# Shaping a minibinder for a DUF2623 family protein

A lone histidine sits among the methionines, phenylalanines and charged side chains of this site on the target, a DUF2623 family protein from Enterobacteriaceae. The binder is a helical miniprotein of 77 residues. All structures and binding effects here are inferred by computation, not observed.

Target sequence: MKNEFARGVMDGMKSQHPQEIAAFTDYRADYKRGFILGYCHQLERRYGEMALAAWKAGILTRRYGLDQALMREFFTDFRSERLVRSFNRGYQEAAALPAPGAAA

Starting binder: ESAFELFIRQLTDFIEELDDDESKELKKAIREVIDEAEERHRSGGPSVAFPEFLERFAKYMEKGMKIIERQERRRRR

Every change is to the binder. Each mutant is made from, and compared with, the working design, meaning the best one so far.

## 1. D13N

Does the D13N mutant gain or lose affinity? Neither: predicted affinity is about the same, and the change is dropped. Aspartate and asparagine in this helix 1 position both only graze target N3, so the charge seems to matter little.

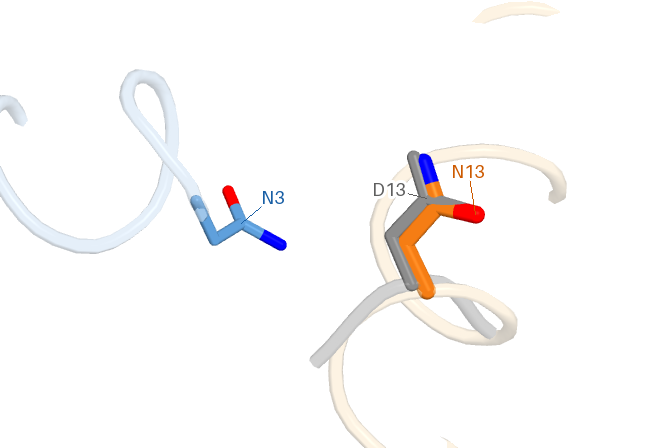
D13N near target N3, with the old side chain in gray, the new in orange and target residues in blue. Each close-up shows one of several predicted models, with close polar atoms joined by dashes; only those that persist from model to model count as bonds in the text.

## 2. F7Y

Is the F7Y mutant expected to keep, gain or lose binding? It is expected to keep it, and the working design stands. In helix 1, phenylalanine brushes target F74, while tyrosine finds no lasting partner for its ring or added hydroxyl.

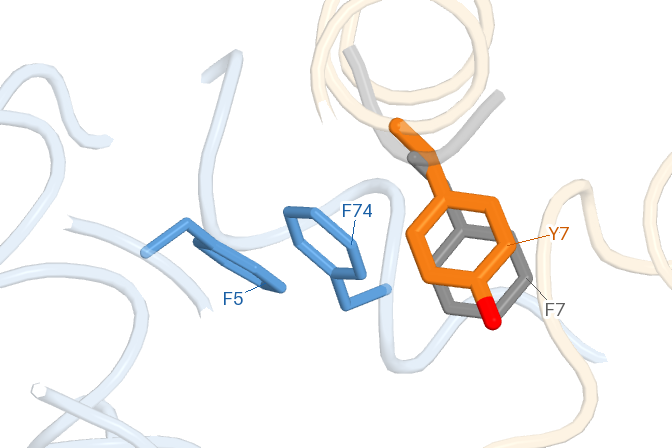
F7Y with target F5 and F74.

## 3. L6R

Does L6R sacrifice binding strength? Yes, predicted strength falls, so leucine stays. This helix 1 leucine rests against target R33, whereas the arginine cannot be placed reliably. Repulsion between the positive charges is a plausible cause.

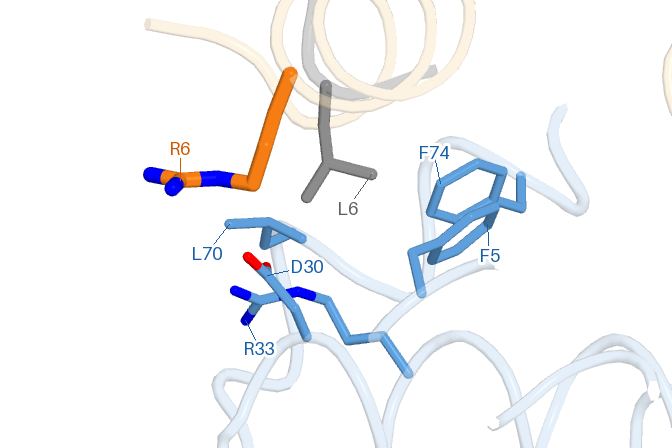
L6R with target F5, D30, R33, L70 and F74.

## 4. F50M

With F50M, would the binder hold the target more firmly? No, about as firmly as before in the prediction, and the change is set aside. The loop phenylalanine lies against target L37 and F74. Methionine makes no stable contact, though binder P51 now meets target E44, which may compensate.

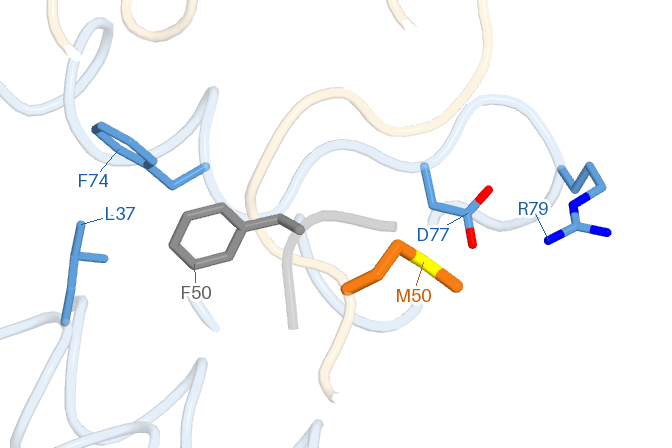
F50M with target L37, F74, D77 and R79.

## 5. A58G

Does affinity rise or fall with A58G? Computed affinity hardly moves, so alanine remains. Its methyl group in helix 3 touches target M13, which glycine scarcely reaches, and binder F7 gains contact with target F74. The methyl appears dispensable.

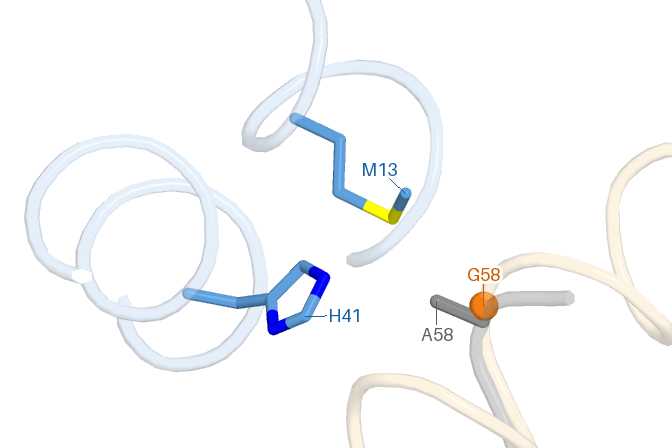
A58G with target M13 and H41.

## 6. L6Y

Should we expect L6Y to keep, gain or lose binding? It is predicted to gain, and this mutant becomes the working design. Where leucine meets only target R33, tyrosine reaches from helix 1 to target F5, D30, R33 and L70, hydrogen bonding to D30 and R33.

A ring tipped with a hydroxyl probably suits this partly oily, partly charged patch. The gain comes even though binder Q10 loses its hydrogen bond to target D30 and binder F57 leaves target F5.

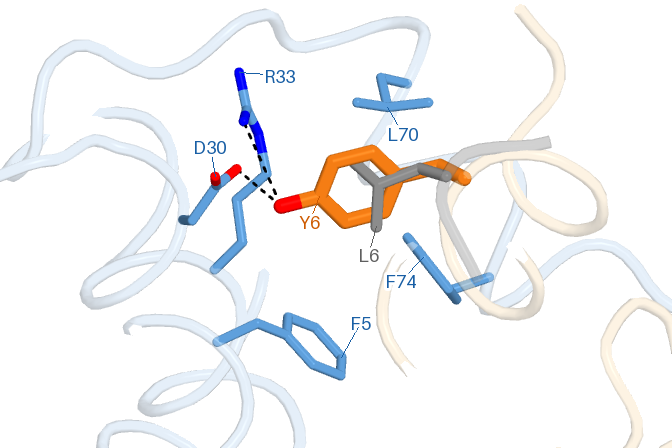
L6Y with target F5, D30, R33, L70 and F74.

## 7. Y6L and L11Q

Do Y6L and L11Q together sacrifice binding strength? Yes, modelled binding weakens, and both are discarded. Leucine 6 touches target R33 and F74 but cannot form tyrosine's hydrogen bonds, although binder R9 and Q10 regain their links to target D30. Position 11, also in helix 1, has no lasting target contact either way, so losing the tyrosine is the likelier cause.

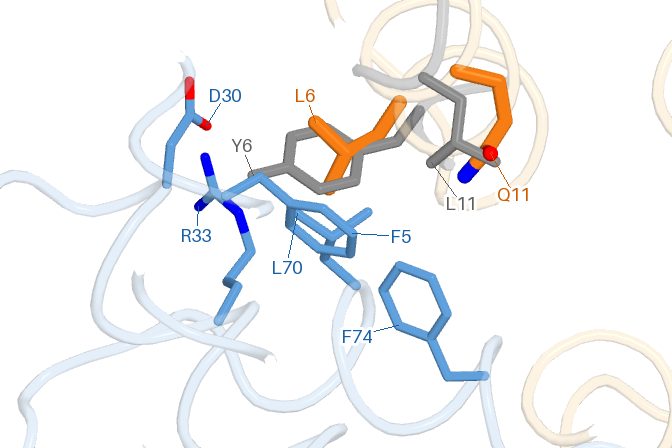
Y6L and L11Q with target F5, D30, R33, L70 and F74.

## 8. E62Q

Would E62Q give the binder a firmer hold? No, the predicted hold is much the same, so glutamate stays. Both side chains lean from helix 3 onto target M10, a contact that should not need a charge.

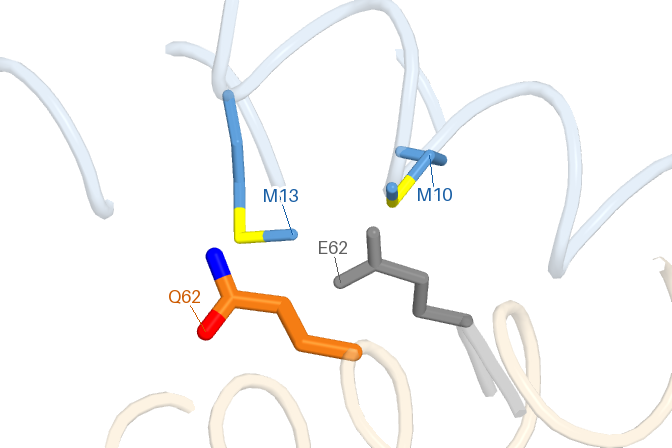
E62Q with target M10 and M13.

## 9. E55A

Does the E55A mutant gain or lose affinity? Neither, by prediction, and it is not kept. The helix 3 glutamate lies against target H41, which alanine hardly reaches, and binder F50 also parts from target L37. Neither contact seems essential.

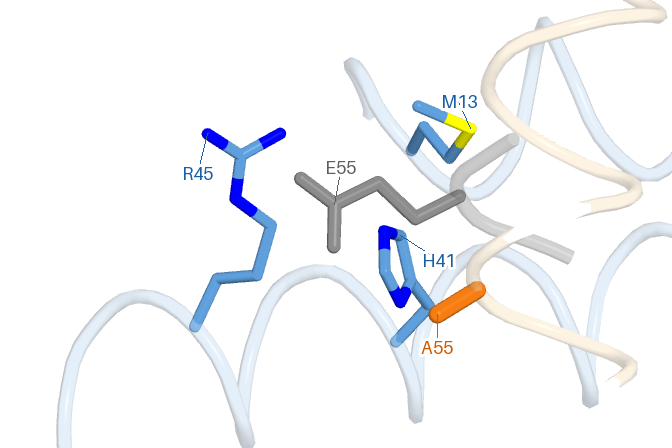
E55A with target M13, H41 and R45.

## 10. P46F and L54F

Is a mutant with P46F and L54F likely to keep, gain or lose binding? It is predicted to gain, and both changes enter the working design. In the loop, proline only skims target R79, while F46 rests on target F74 and forms a backbone hydrogen bond with target T76.

In helix 3, F54 retains leucine's contacts with target V9, L37 and H41 and adds G38. Glycine has no side chain, so it may leave a hollow for the ring. The credit cannot be divided between the changes.

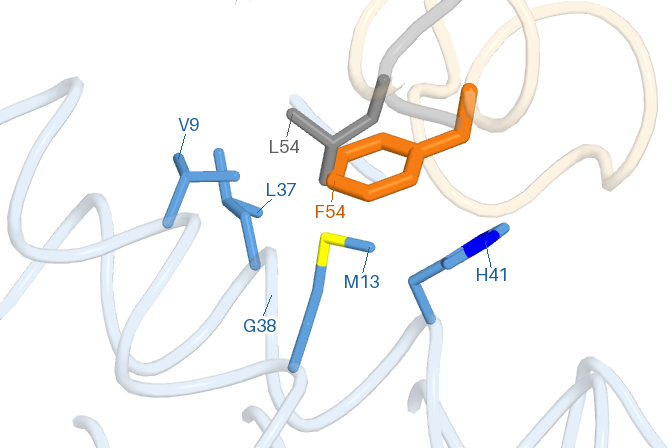
L54F with target V9, M13, L37, G38 and H41.

## 11. E17W and G45D

Do E17W and G45D cost binding strength? No, predicted strength is preserved, but neither is adopted. In helix 1, glutamate touches target M1 and K2 and hydrogen bonds to the K2 backbone; tryptophan lies on target N3 instead. In the loop, aspartate settles against target F78, which glycine only brushes. Binder S47 gains a hydrogen bond and binder Q10 loses one, so the effects may cancel.

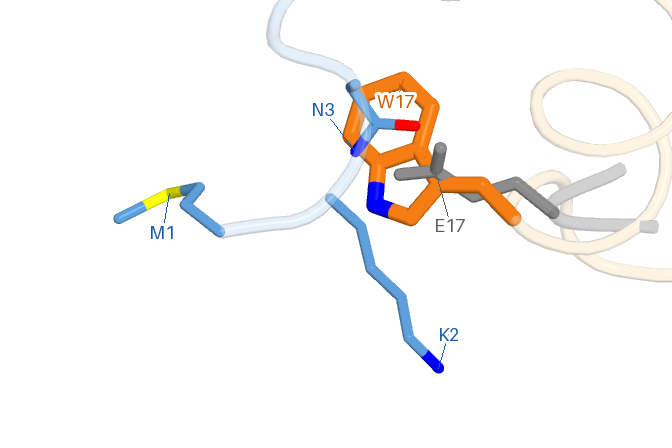
E17W with target M1, K2 and N3.

## 12. A3G and F54N

With A3G and F54N, would the binder hold on more firmly? No, the computed hold is similar, and the working design stands. Glycine in helix 1 keeps the backbone hydrogen bond to target E73 but gives up alanine's packing against E73 and F74. Asparagine loses the ring's contacts with target V9, L37 and G38, yet stays against H41 and hydrogen bonds to it. That bond, and a new one from the binder's F4 backbone to target E73, may offset the lost packing.

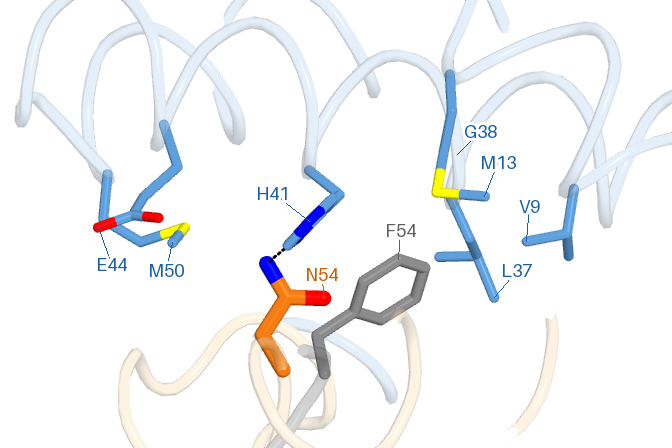
F54N with target residues including V9, L37, G38 and H41.

## 13. A58H

Does affinity rise or fall with A58H? Predicted affinity stays about level, so alanine is retained. Histidine extends from helix 3 to target M10 as well as alanine's partner, M13. As with glycine, size here seems to make little difference.

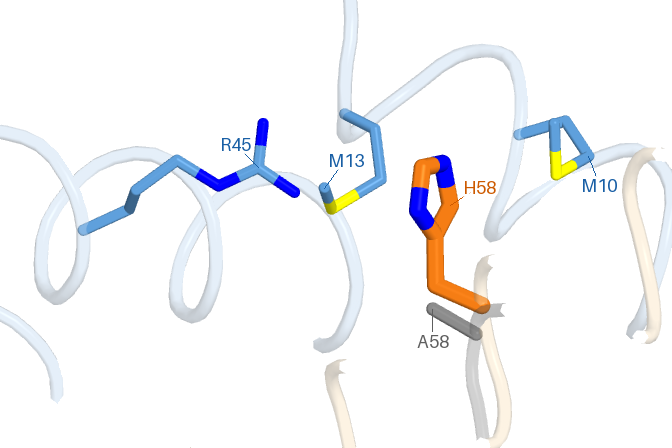
A58H with target M10, M13 and R45.

## 14. A3M

Is the A3M mutant expected to keep, gain or lose binding? It is expected to gain, and becomes the working design. Methionine, near the start of helix 1, preserves alanine's contacts with target E73 and F74, including the backbone hydrogen bond, and also reaches target L70. Its long, flexible chain probably covers more of this hydrophobic patch. Nearby, binder S47 gains a hydrogen bond to the backbone of target F74, while binder F46 leaves that residue.

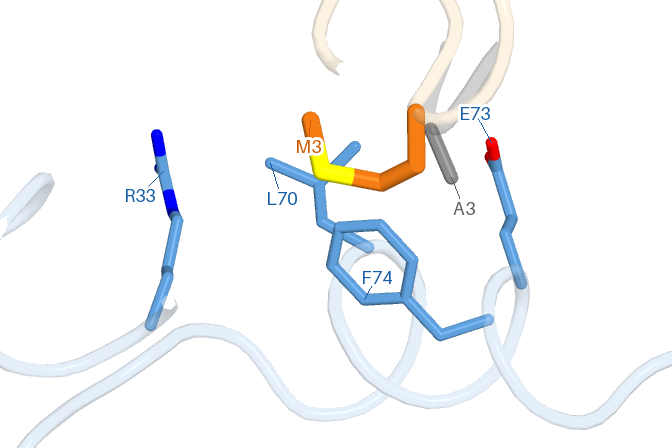
A3M with target R33, L70, E73 and F74.

## 15. Q10L and E17D

Do Q10L and E17D sacrifice binding strength? Yes, predicted strength drops sharply, and both helix 1 changes are rejected. Leucine still touches target F5 but lacks Q10's backbone hydrogen bond with target N3. The shorter aspartate trades E17's packing on target M1 and K2, and its bonds to the K2 and N3 backbone, for a salt bridge with K2 and a hydrogen bond to N3. Poorer anchoring of the target's N-terminus may be responsible, but neither change is tested alone.

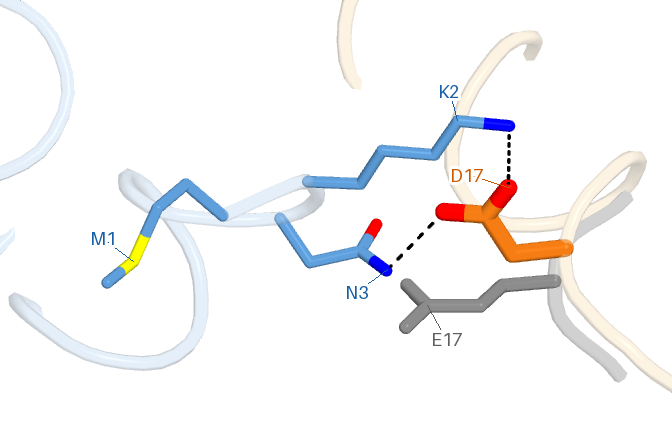
E17D with target M1, K2 and N3.

## 16. E38K and F50W

Would E38K and F50W tighten the binder's hold? No, the modelled hold is about as firm as before, and neither is carried forward. Position 38 in helix 2 makes no persistent target contact with either charge. In the loop, tryptophan lies against target R79 where phenylalanine meets D77, apparently an even exchange.

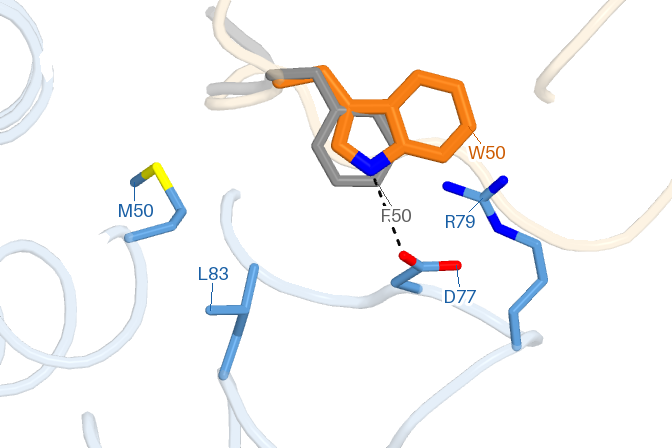
F50W with target M50, D77, R79 and L83.

## 17. V33L and I68L

Does a mutant with V33L and I68L gain or lose affinity? It gains predicted affinity, and both changes join the working design. Neither valine nor leucine at position 33, in helix 2, engages the target, and leucine 68 loses isoleucine's contact with target M1 from helix 3. The contacts do not explain this gain.

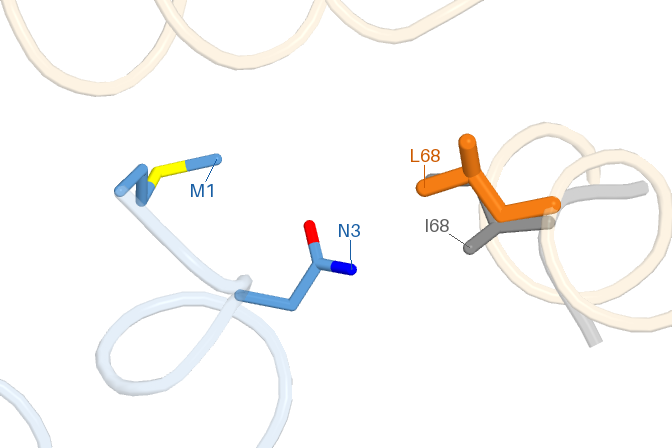
I68L with target M1 and N3.

## 18. F50V

Should we expect F50V to keep, gain or lose binding? It is predicted to lose binding, so phenylalanine stays. The ring rests on target D77, while valine finds no regular partner. Methionine also lacks one without penalty in an earlier design, so valine's short, branched shape may be what suits this loop poorly.

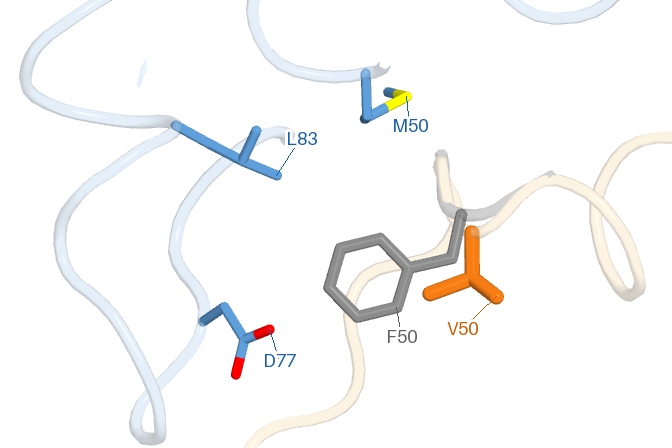
F50V with target M50, D77 and L83.

## The final design

The best design is mutant 17, carrying A3M, L6Y, V33L, P46F, L54F and I68L. It is predicted to bind far better than the starting binder, with a confidently modelled interface.

Final binder: ESMFEYFIRQLTDFIEELDDDESKELKKAIRELIDEAEERHRSGGFSVAFPEFFERFAKYMEKGMKILERQERRRRR

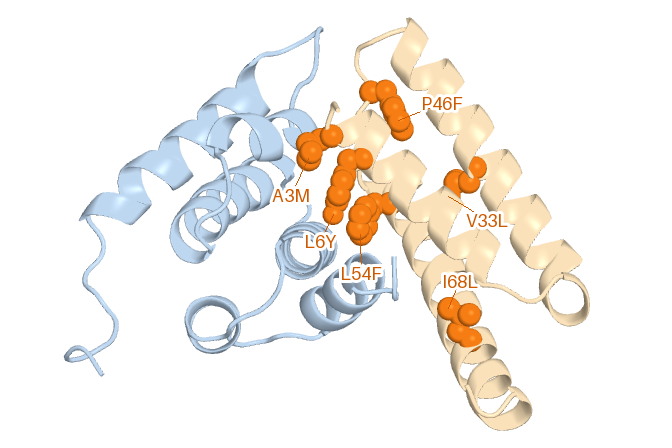
The final complex, with the target in pale blue, the binder in pale orange and side chains that differ from the start as orange spheres.

## What this target wants

The predictions most clearly favor tyrosine at binder position 6, packing against target F5 and R33 and hydrogen bonding to D30, and a long hydrophobic side chain such as methionine at position 3, spanning target L70, E73 and F74. They also favor phenylalanines at 46 and 54 as a pair. F54 covers target V9, L37, G38 and H41, although an asparagine bonded to H41 does about as well alongside A3G. Leucines at 33 and 68 help together, for unclear reasons.

Binder positions 7, 13, 55, 58 and 62 tolerate the changes tried, and position 50 accepts phenylalanine, methionine or tryptophan. The predictions argue against arginine at 6, valine at 50 and, above all, the pairing of leucine at 10 with aspartate at 17, where they favor keeping the long polar glutamine and glutamate facing the target's N-terminus.